The target was the HTH-type transcriptional regulator SinR, from bacteria: MSNNFYTLLGKKIFCLRKSQKLSREKFAEIAGINDYYLGEIERGEKKASIDILLKISKTLNIKIHELLNLE

The starting antibody Fv, numbered sequentially along each chain, was: VH: QVQLQQSGAELARPGASVKLSCKASGYTSIFSFINWVKQRTGQGLEWIGEIYPPYGSTYYNEKFKGKATLTADKSSSTAYMQLSSLTSEDSAVYFCTRAIVGDSPREYMFYYWGQGTLVTVSA VL: QAVVTQESALTTSPGETVTLTCRSSTGAVTDDHYPNWVQEKPDHLFTGLIGGTSNRIPGVPARFSGSLIGDKAALTITGAQTEDEAIYFCALSSDTWSVFGGGTKLTVL

All structures and effects described here came from computer prediction, and none was confirmed by experiment.

## Step 1: Ile30 and Phe31

With leucine in place of heavy-chain Ile30 and glutamine in place of Phe31, predicted recognition of the target was much poorer. In the parent, the starting design, both CDR-H1 residues lay against target Lys12, and Phe31 also covered Leu8 and Lys11. The variant could not be placed reliably, perhaps because polar glutamine suited leucine and the lysines' hydrocarbon stems poorly.

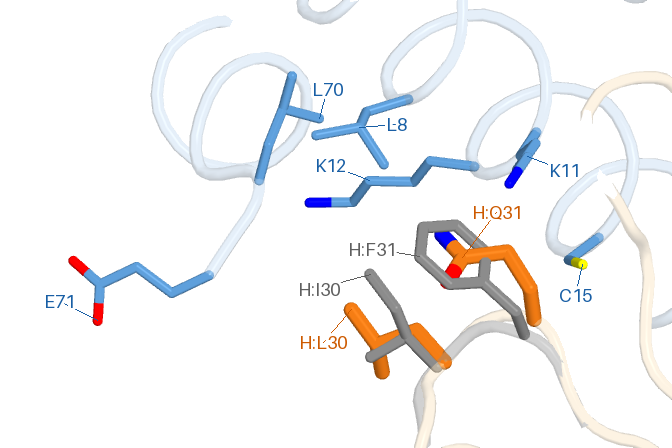
Heavy-chain Leu30 and Gln31 near target Leu8, Lys11 and Lys12, with old side chains gray, new ones orange and target residues blue. These views use one predicted model apiece and draw its polar contacts as dashes; the text goes by what most predictions agree on, which may be fewer bonds.

## Step 2: Tyr52 and Ser57

Given asparagine in place of heavy-chain Tyr52 and arginine in place of Ser57, the binder was predicted to bind far less strongly. Tyr52 had covered target Cys15 and Ser19, and Ser57 had touched Ser19. No dependable pose emerged. Losing the ring or crowding Ser19 could each have been responsible.

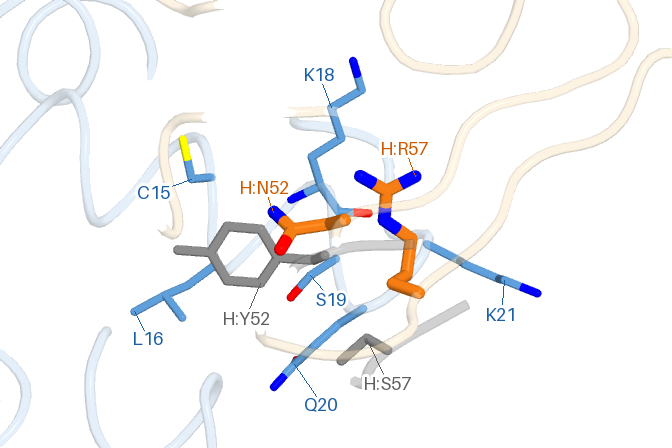
Heavy-chain Asn52 and Arg57 near target Cys15 and Ser19.

## Step 3: Gly102 and Tyr108

For valine in place of heavy-chain Gly102 and phenylalanine in place of Tyr108, expected binding was weaker than the parent's. The pose shifted, and Val102 grazed target Thr7 instead of Lys11. Phe108, lacking the hydroxyl, lost tyrosine's contact with target Lys18. Heavy-chain Tyr59 gained contact there, but Val101 left target Phe14 and Cys15.

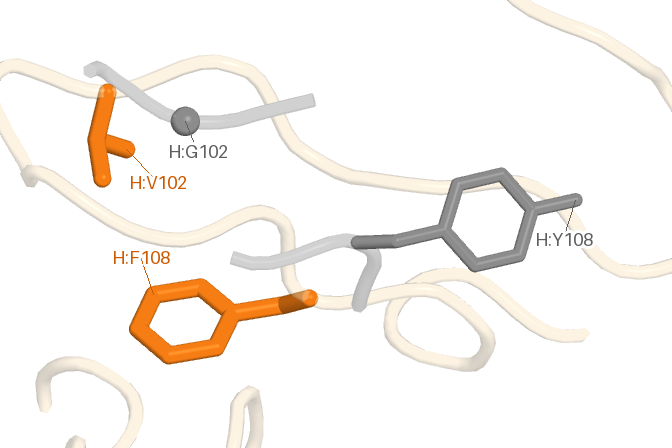
Heavy-chain Val102 and Phe108, with the old binder laid onto the new pose.

## Step 4: Glu50, Tyr55 and Tyr59

The heavy chain received tyrosine in place of Glu50, glutamate in place of Tyr55 and aspartate in place of Tyr59. Severe impairment of binding was predicted, with no trustworthy pose. These CDR-H2 edits removed Glu50's salt bridge to target Lys18 and the rings lying against target Leu16 and Lys21, all plausible losses.

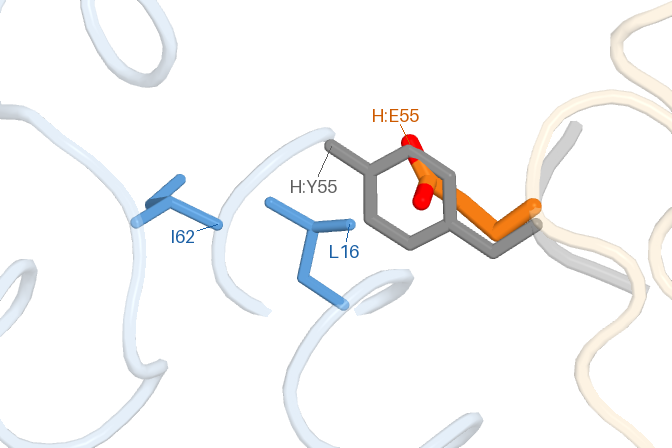
Heavy-chain Glu55 near target Leu16 and Ile62, laid onto the parent's pose.

## Step 5: Tyr52 and Pro35

Phenylalanine in place of heavy-chain Tyr52, with alanine in place of light-chain Pro35, gave weaker predicted binding than the parent's. Phe52 still covered target Cys15 and Ser19, and neither residue at light-chain position 35 made steady target contact. The contacts did not explain the decline.

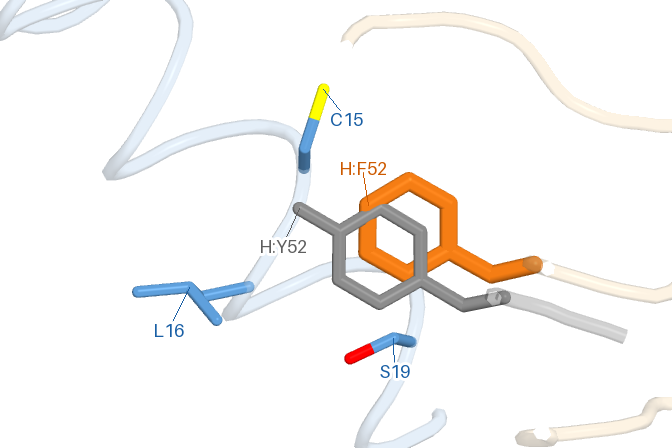
Heavy-chain Phe52 beside target Cys15, Leu16 and Ser19.

## Step 6: Phe31, Val101 and Thr96

With tryptophan in place of heavy-chain Phe31, glutamine in place of heavy-chain Val101 and valine in place of light-chain Thr96, modelled recognition was poorer. In a shifted pose, the bulkier Trp31 only brushed target Lys11 and Cys15. Gln101 met target Leu8, giving up valine's contacts with Lys11, Phe14 and Cys15, and Val96 lost target Lys21. Looser nonpolar packing probably contributed.

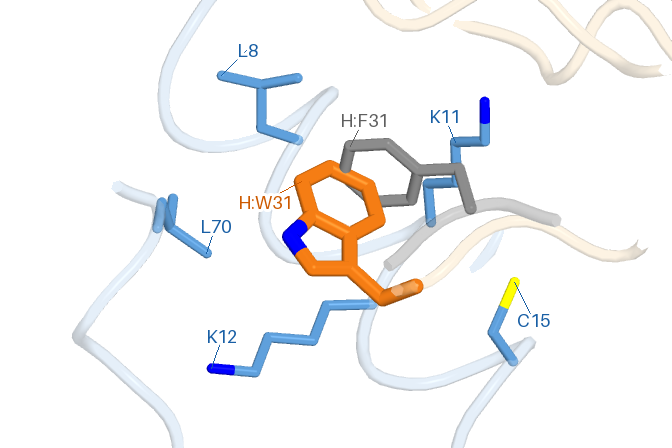
Heavy-chain Trp31 near target Leu8, Lys11, Lys12 and Cys15.

## Step 7: Tyr52, Tyr55 and Asp95

Given leucine in place of both heavy-chain Tyr52 and Tyr55, and tyrosine in place of light-chain Asp95, the binder was expected to bind much less strongly. Asp95, in CDR-L3, had formed a salt bridge with target Arg17 and backbone hydrogen bonds involving Lys18 and Arg24. Its charge disappeared along with the rings against target Cys15, Leu16 and Ser19, and the pose became uncertain.

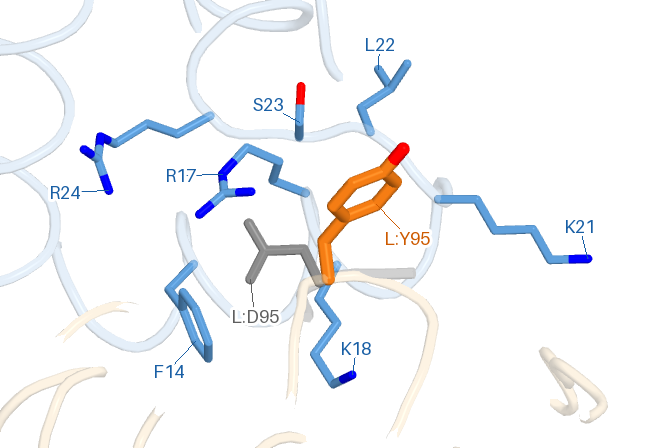
Light-chain Tyr95 near target Arg17, Lys18 and Arg24.

## Step 8: Phe31, Phe33 and Gly102

For methionine in place of heavy-chain Phe31, glutamine in place of Phe33 and serine in place of Gly102, expected binding fell far below the parent's. The two rings had spanned the target helix from Leu8 to Ser19, with Phe33 against Cys15, Lys18 and Ser19. No reliable pose formed, possibly because flexible side chains replaced those flat surfaces.

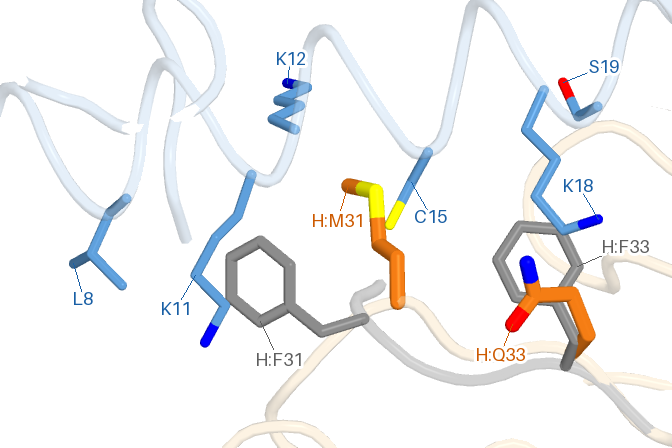
Heavy-chain Met31 and Gln33 near target Lys11, Cys15 and Lys18, laid onto the parent's pose.

## Step 9: Pro105, Ser94 and Asp95

The binder received valine in place of heavy-chain Pro105, glycine in place of light-chain Ser94 and asparagine in place of light-chain Asp95. The predicted result was severe impairment, with no settled pose. Asparagine kept aspartate's shape but could not form a salt bridge with target Arg17. Losing rigid Pro105 against target Arg43, or Ser94 near Lys18, may also have mattered.

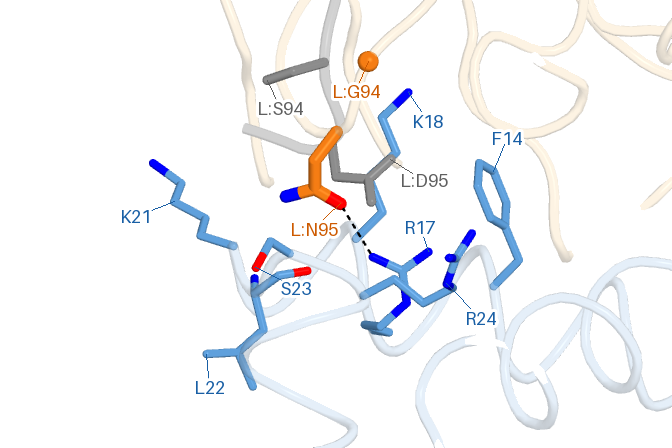
Light-chain Gly94 and Asn95 near target Arg17 and Lys18.

## Step 10: Phe31, Phe33 and Tyr52

Methionine in place of heavy-chain Phe31, glycine in place of Phe33 and glutamine in place of Tyr52 gave much weaker predicted binding. The variant could not be positioned with confidence. Removing these rings presumably uncovered much of the target helix, including Cys15, which both Phe33 and Tyr52 had touched.

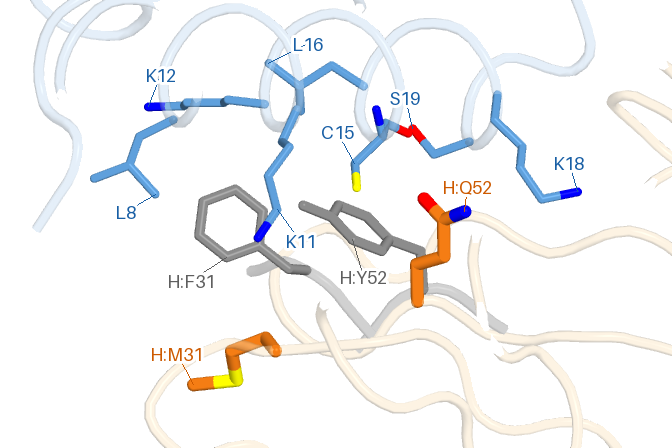
Heavy-chain Met31 and Gln52 near target Lys12, Cys15 and Ser19, laid onto the parent's pose.

## Step 11: Glu50 and Ser57

With leucine in place of heavy-chain Glu50 and proline in place of Ser57, predicted recognition was far poorer, and the pose was unresolved. Leucine could not balance the charge of target Lys18, while proline may have distorted CDR-H2 beside target Ser19.

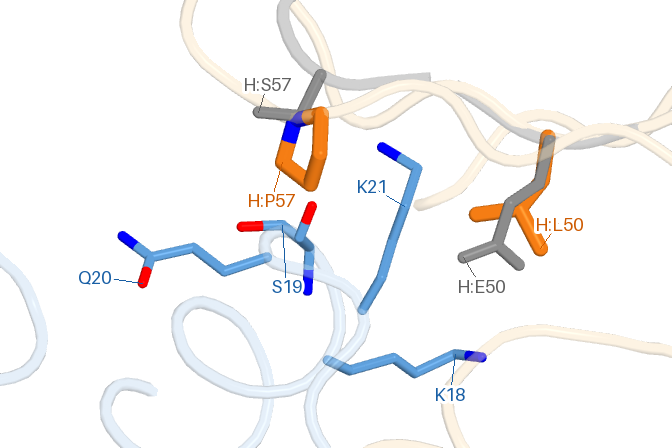
Heavy-chain Leu50 and Pro57 near target Lys18 and Ser19, laid onto the parent's pose.

## Step 12: Thr58, Val101 and Asp95

Given glutamine in place of both heavy-chain Thr58 and Val101, and isoleucine in place of light-chain Asp95, the binder was predicted to bind much less strongly. No credible pose appeared. Thr58's backbone hydrogen bond to target Lys21 need not have depended on its side chain, so losing valine's packing or the salt bridge to target Arg17 seemed likelier causes. The starting design remained the parent.

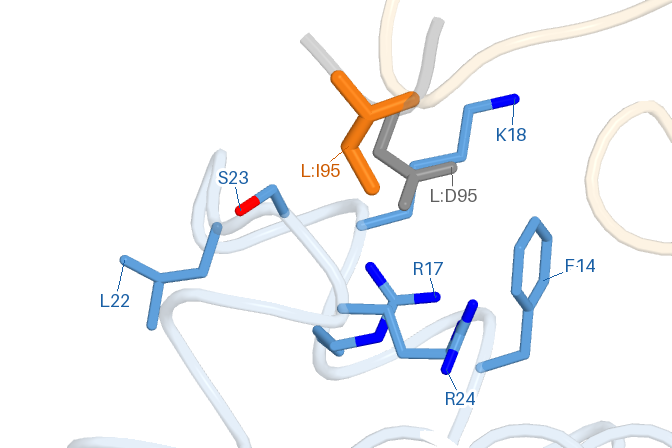
Light-chain Ile95 near target Arg17, Lys18 and Arg24.

## Step 13: Ser104 and Met109

For asparagine in place of heavy-chain Ser104 and glutamine in place of Met109, expected binding was stronger than the parent's. Neither original CDR-H3 residue had steadily touched the target. Now Asn104 rested against target Arg43, and Gln109 grazed Lys18. Heavy-chain Glu107 gained a salt bridge with that lysine, perhaps outweighing the contacts that heavy-chain Tyr108 and light-chain Asp95 lost there. This variant became the parent.

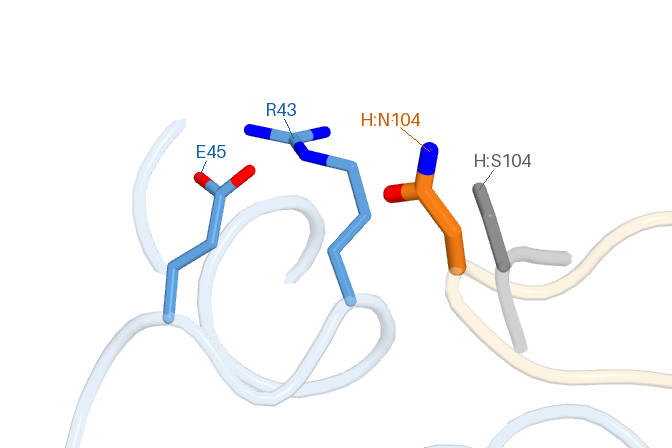
Heavy-chain Asn104 near target Arg43 and Glu45.

## Step 14: Tyr55, Gly102 and Glu107

The heavy chain received arginine in place of Tyr55, threonine in place of Gly102 and aspartate in place of Glu107. Enhanced binding was predicted. In a shifted pose, Arg55 gave up tyrosine's hydrogen bond to target Glu66 but lay along both Leu16 and Ser19. Thr102 made a backbone hydrogen bond to target Lys11, which glycine had only skimmed. The shorter Asp107 paired with target Lys11 instead of Lys18, replacing a salt bridge from heavy-chain Asp103.

Heavy-chain Ile30 and Phe31 also reached target Leu70, while Val101 left Phe14 and Cys15. No single edit could be credited, and all were carried into the new parent.

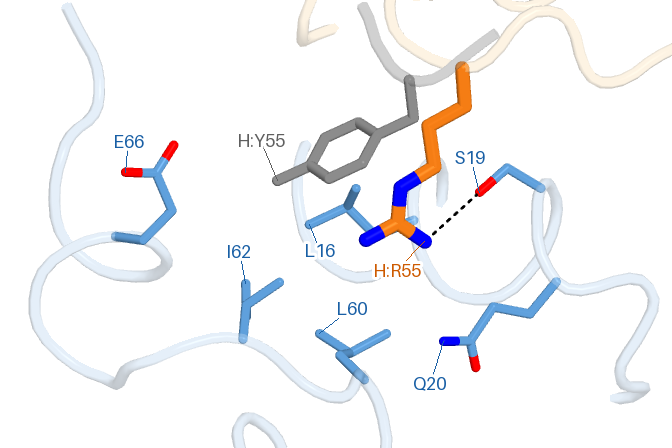
Heavy-chain Arg55 near target Leu16, Ser19 and Glu66.

## Step 15: Tyr59, Thr102 and Asp95

Aspartate in place of heavy-chain Tyr59, glutamine in place of heavy-chain Thr102 and tryptophan in place of light-chain Asp95 gave far weaker predicted binding than the parent's. Gln102 kept the backbone bond to target Lys11. Asp59 gained a salt bridge with target Lys21, and Trp95 lay along the loop from Lys21 to Ser23. However, both lost hydrogen bonds to target Lys18, and the Arg17 salt bridge vanished. The new loop contacts apparently could not compensate.

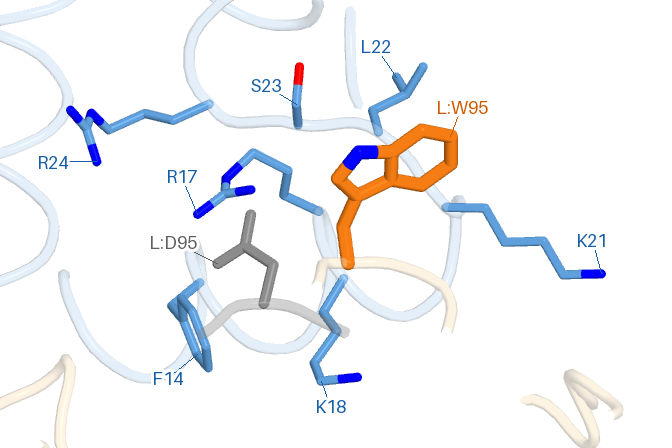
Light-chain Trp95 near target Arg17, Lys21, Leu22 and Ser23.

## Step 16: Arg55, Ile100 and Arg106

With phenylalanine in place of heavy-chain Arg55, valine in place of Ile100 and asparagine in place of Arg106, modelled recognition was poorer. Phe55 kept target Leu16 but lost Ser19. Val100 only grazed target Lys11, as isoleucine had, and Asn106 added faint contacts with Lys11, Arg43 and Glu45. Light-chain Asp32 even gained a salt bridge with target Arg24, so the contacts explained little of the decline.

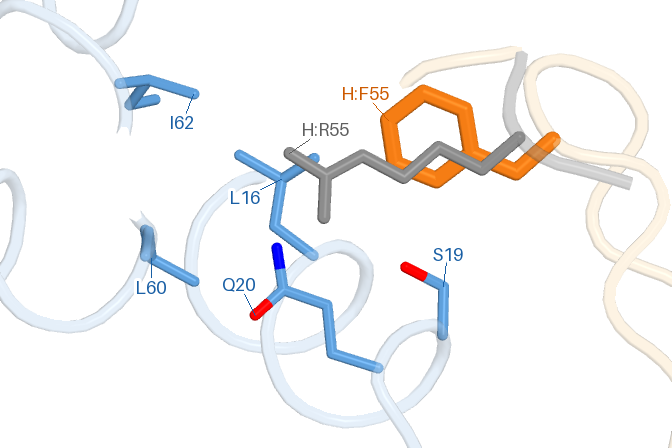
Heavy-chain Phe55 near target Leu16 and Ser19.

## Step 17: Arg55 and Asp107

Given phenylalanine in place of heavy-chain Arg55 and proline in place of Asp107, the binder was expected to bind far less strongly. This time Phe55 kept both target Leu16 and Ser19. Pro107 touched target Arg43 but lost the salt bridge to Lys11, and heavy-chain Phe31 also left that lysine. The missing charge was a likely cause, although proline may also have strained the loop.

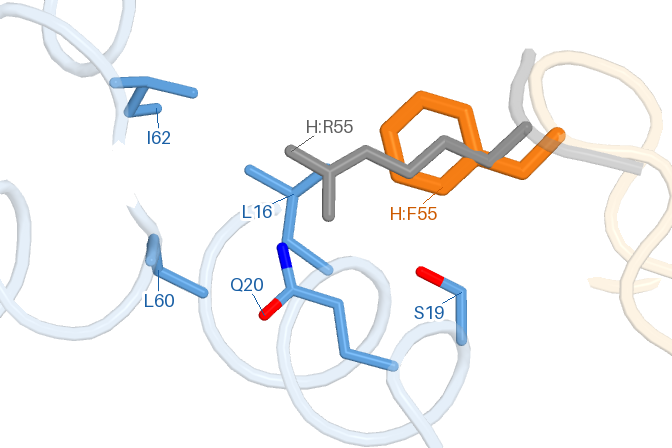
Heavy-chain Phe55 beside target Leu16, Ser19 and Gln20.

## The resulting design

The best design came from step 14 and carried heavy-chain Arg55, Thr102, Asn104, Asp107 and Gln109. Its predicted binding was far better than the starting design's, with moderate confidence in the interface.

Its sequence was: VH: QVQLQQSGAELARPGASVKLSCKASGYTSIFSFINWVKQRTGQGLEWIGEIYPPRGSTYYNEKFKGKATLTADKSSSTAYMQLSSLTSEDSAVYFCTRAIVTDNPRDYQFYYWGQGTLVTVSA VL: QAVVTQESALTTSPGETVTLTCRSSTGAVTDDHYPNWVQEKPDHLFTGLIGGTSNRIPGVPARFSGSLIGDKAALTITGAQTEDEAIYFCALSSDTWSVFGGGTKLTVL

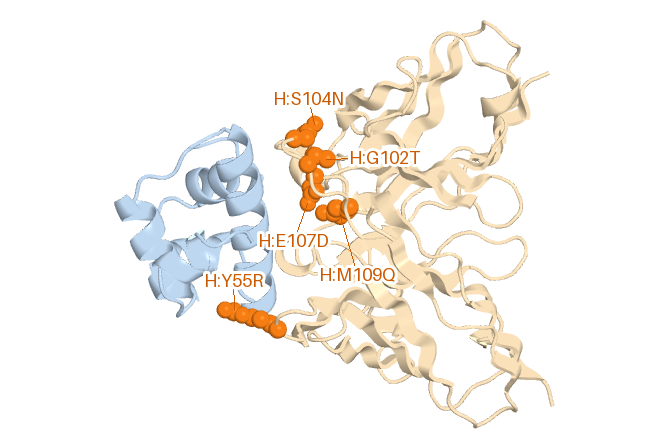
The final complex, with the target pale blue, the binder pale orange and side chains that differ from the start as orange spheres.

The predictions favored acidic partners for the target's basic helix: heavy-chain Asp107 for Lys11, heavy-chain Glu50 for Lys18 and light-chain Asp95 for Arg17. They also favored aromatic rings at heavy-chain positions 31, 33, 52 and 59, covering the target from Leu8 to Lys21. Elsewhere on the heavy chain, they favored long Arg55 along target Leu16 and Ser19, small Ser57 beside Ser19, and polar residues at 102, 104 and 109.

They argued against removing those acids, trading the rings for smaller or more flexible side chains, or introducing proline at heavy-chain 57 or 107. Because every step combined edits, these preferences remained inferences about individual positions.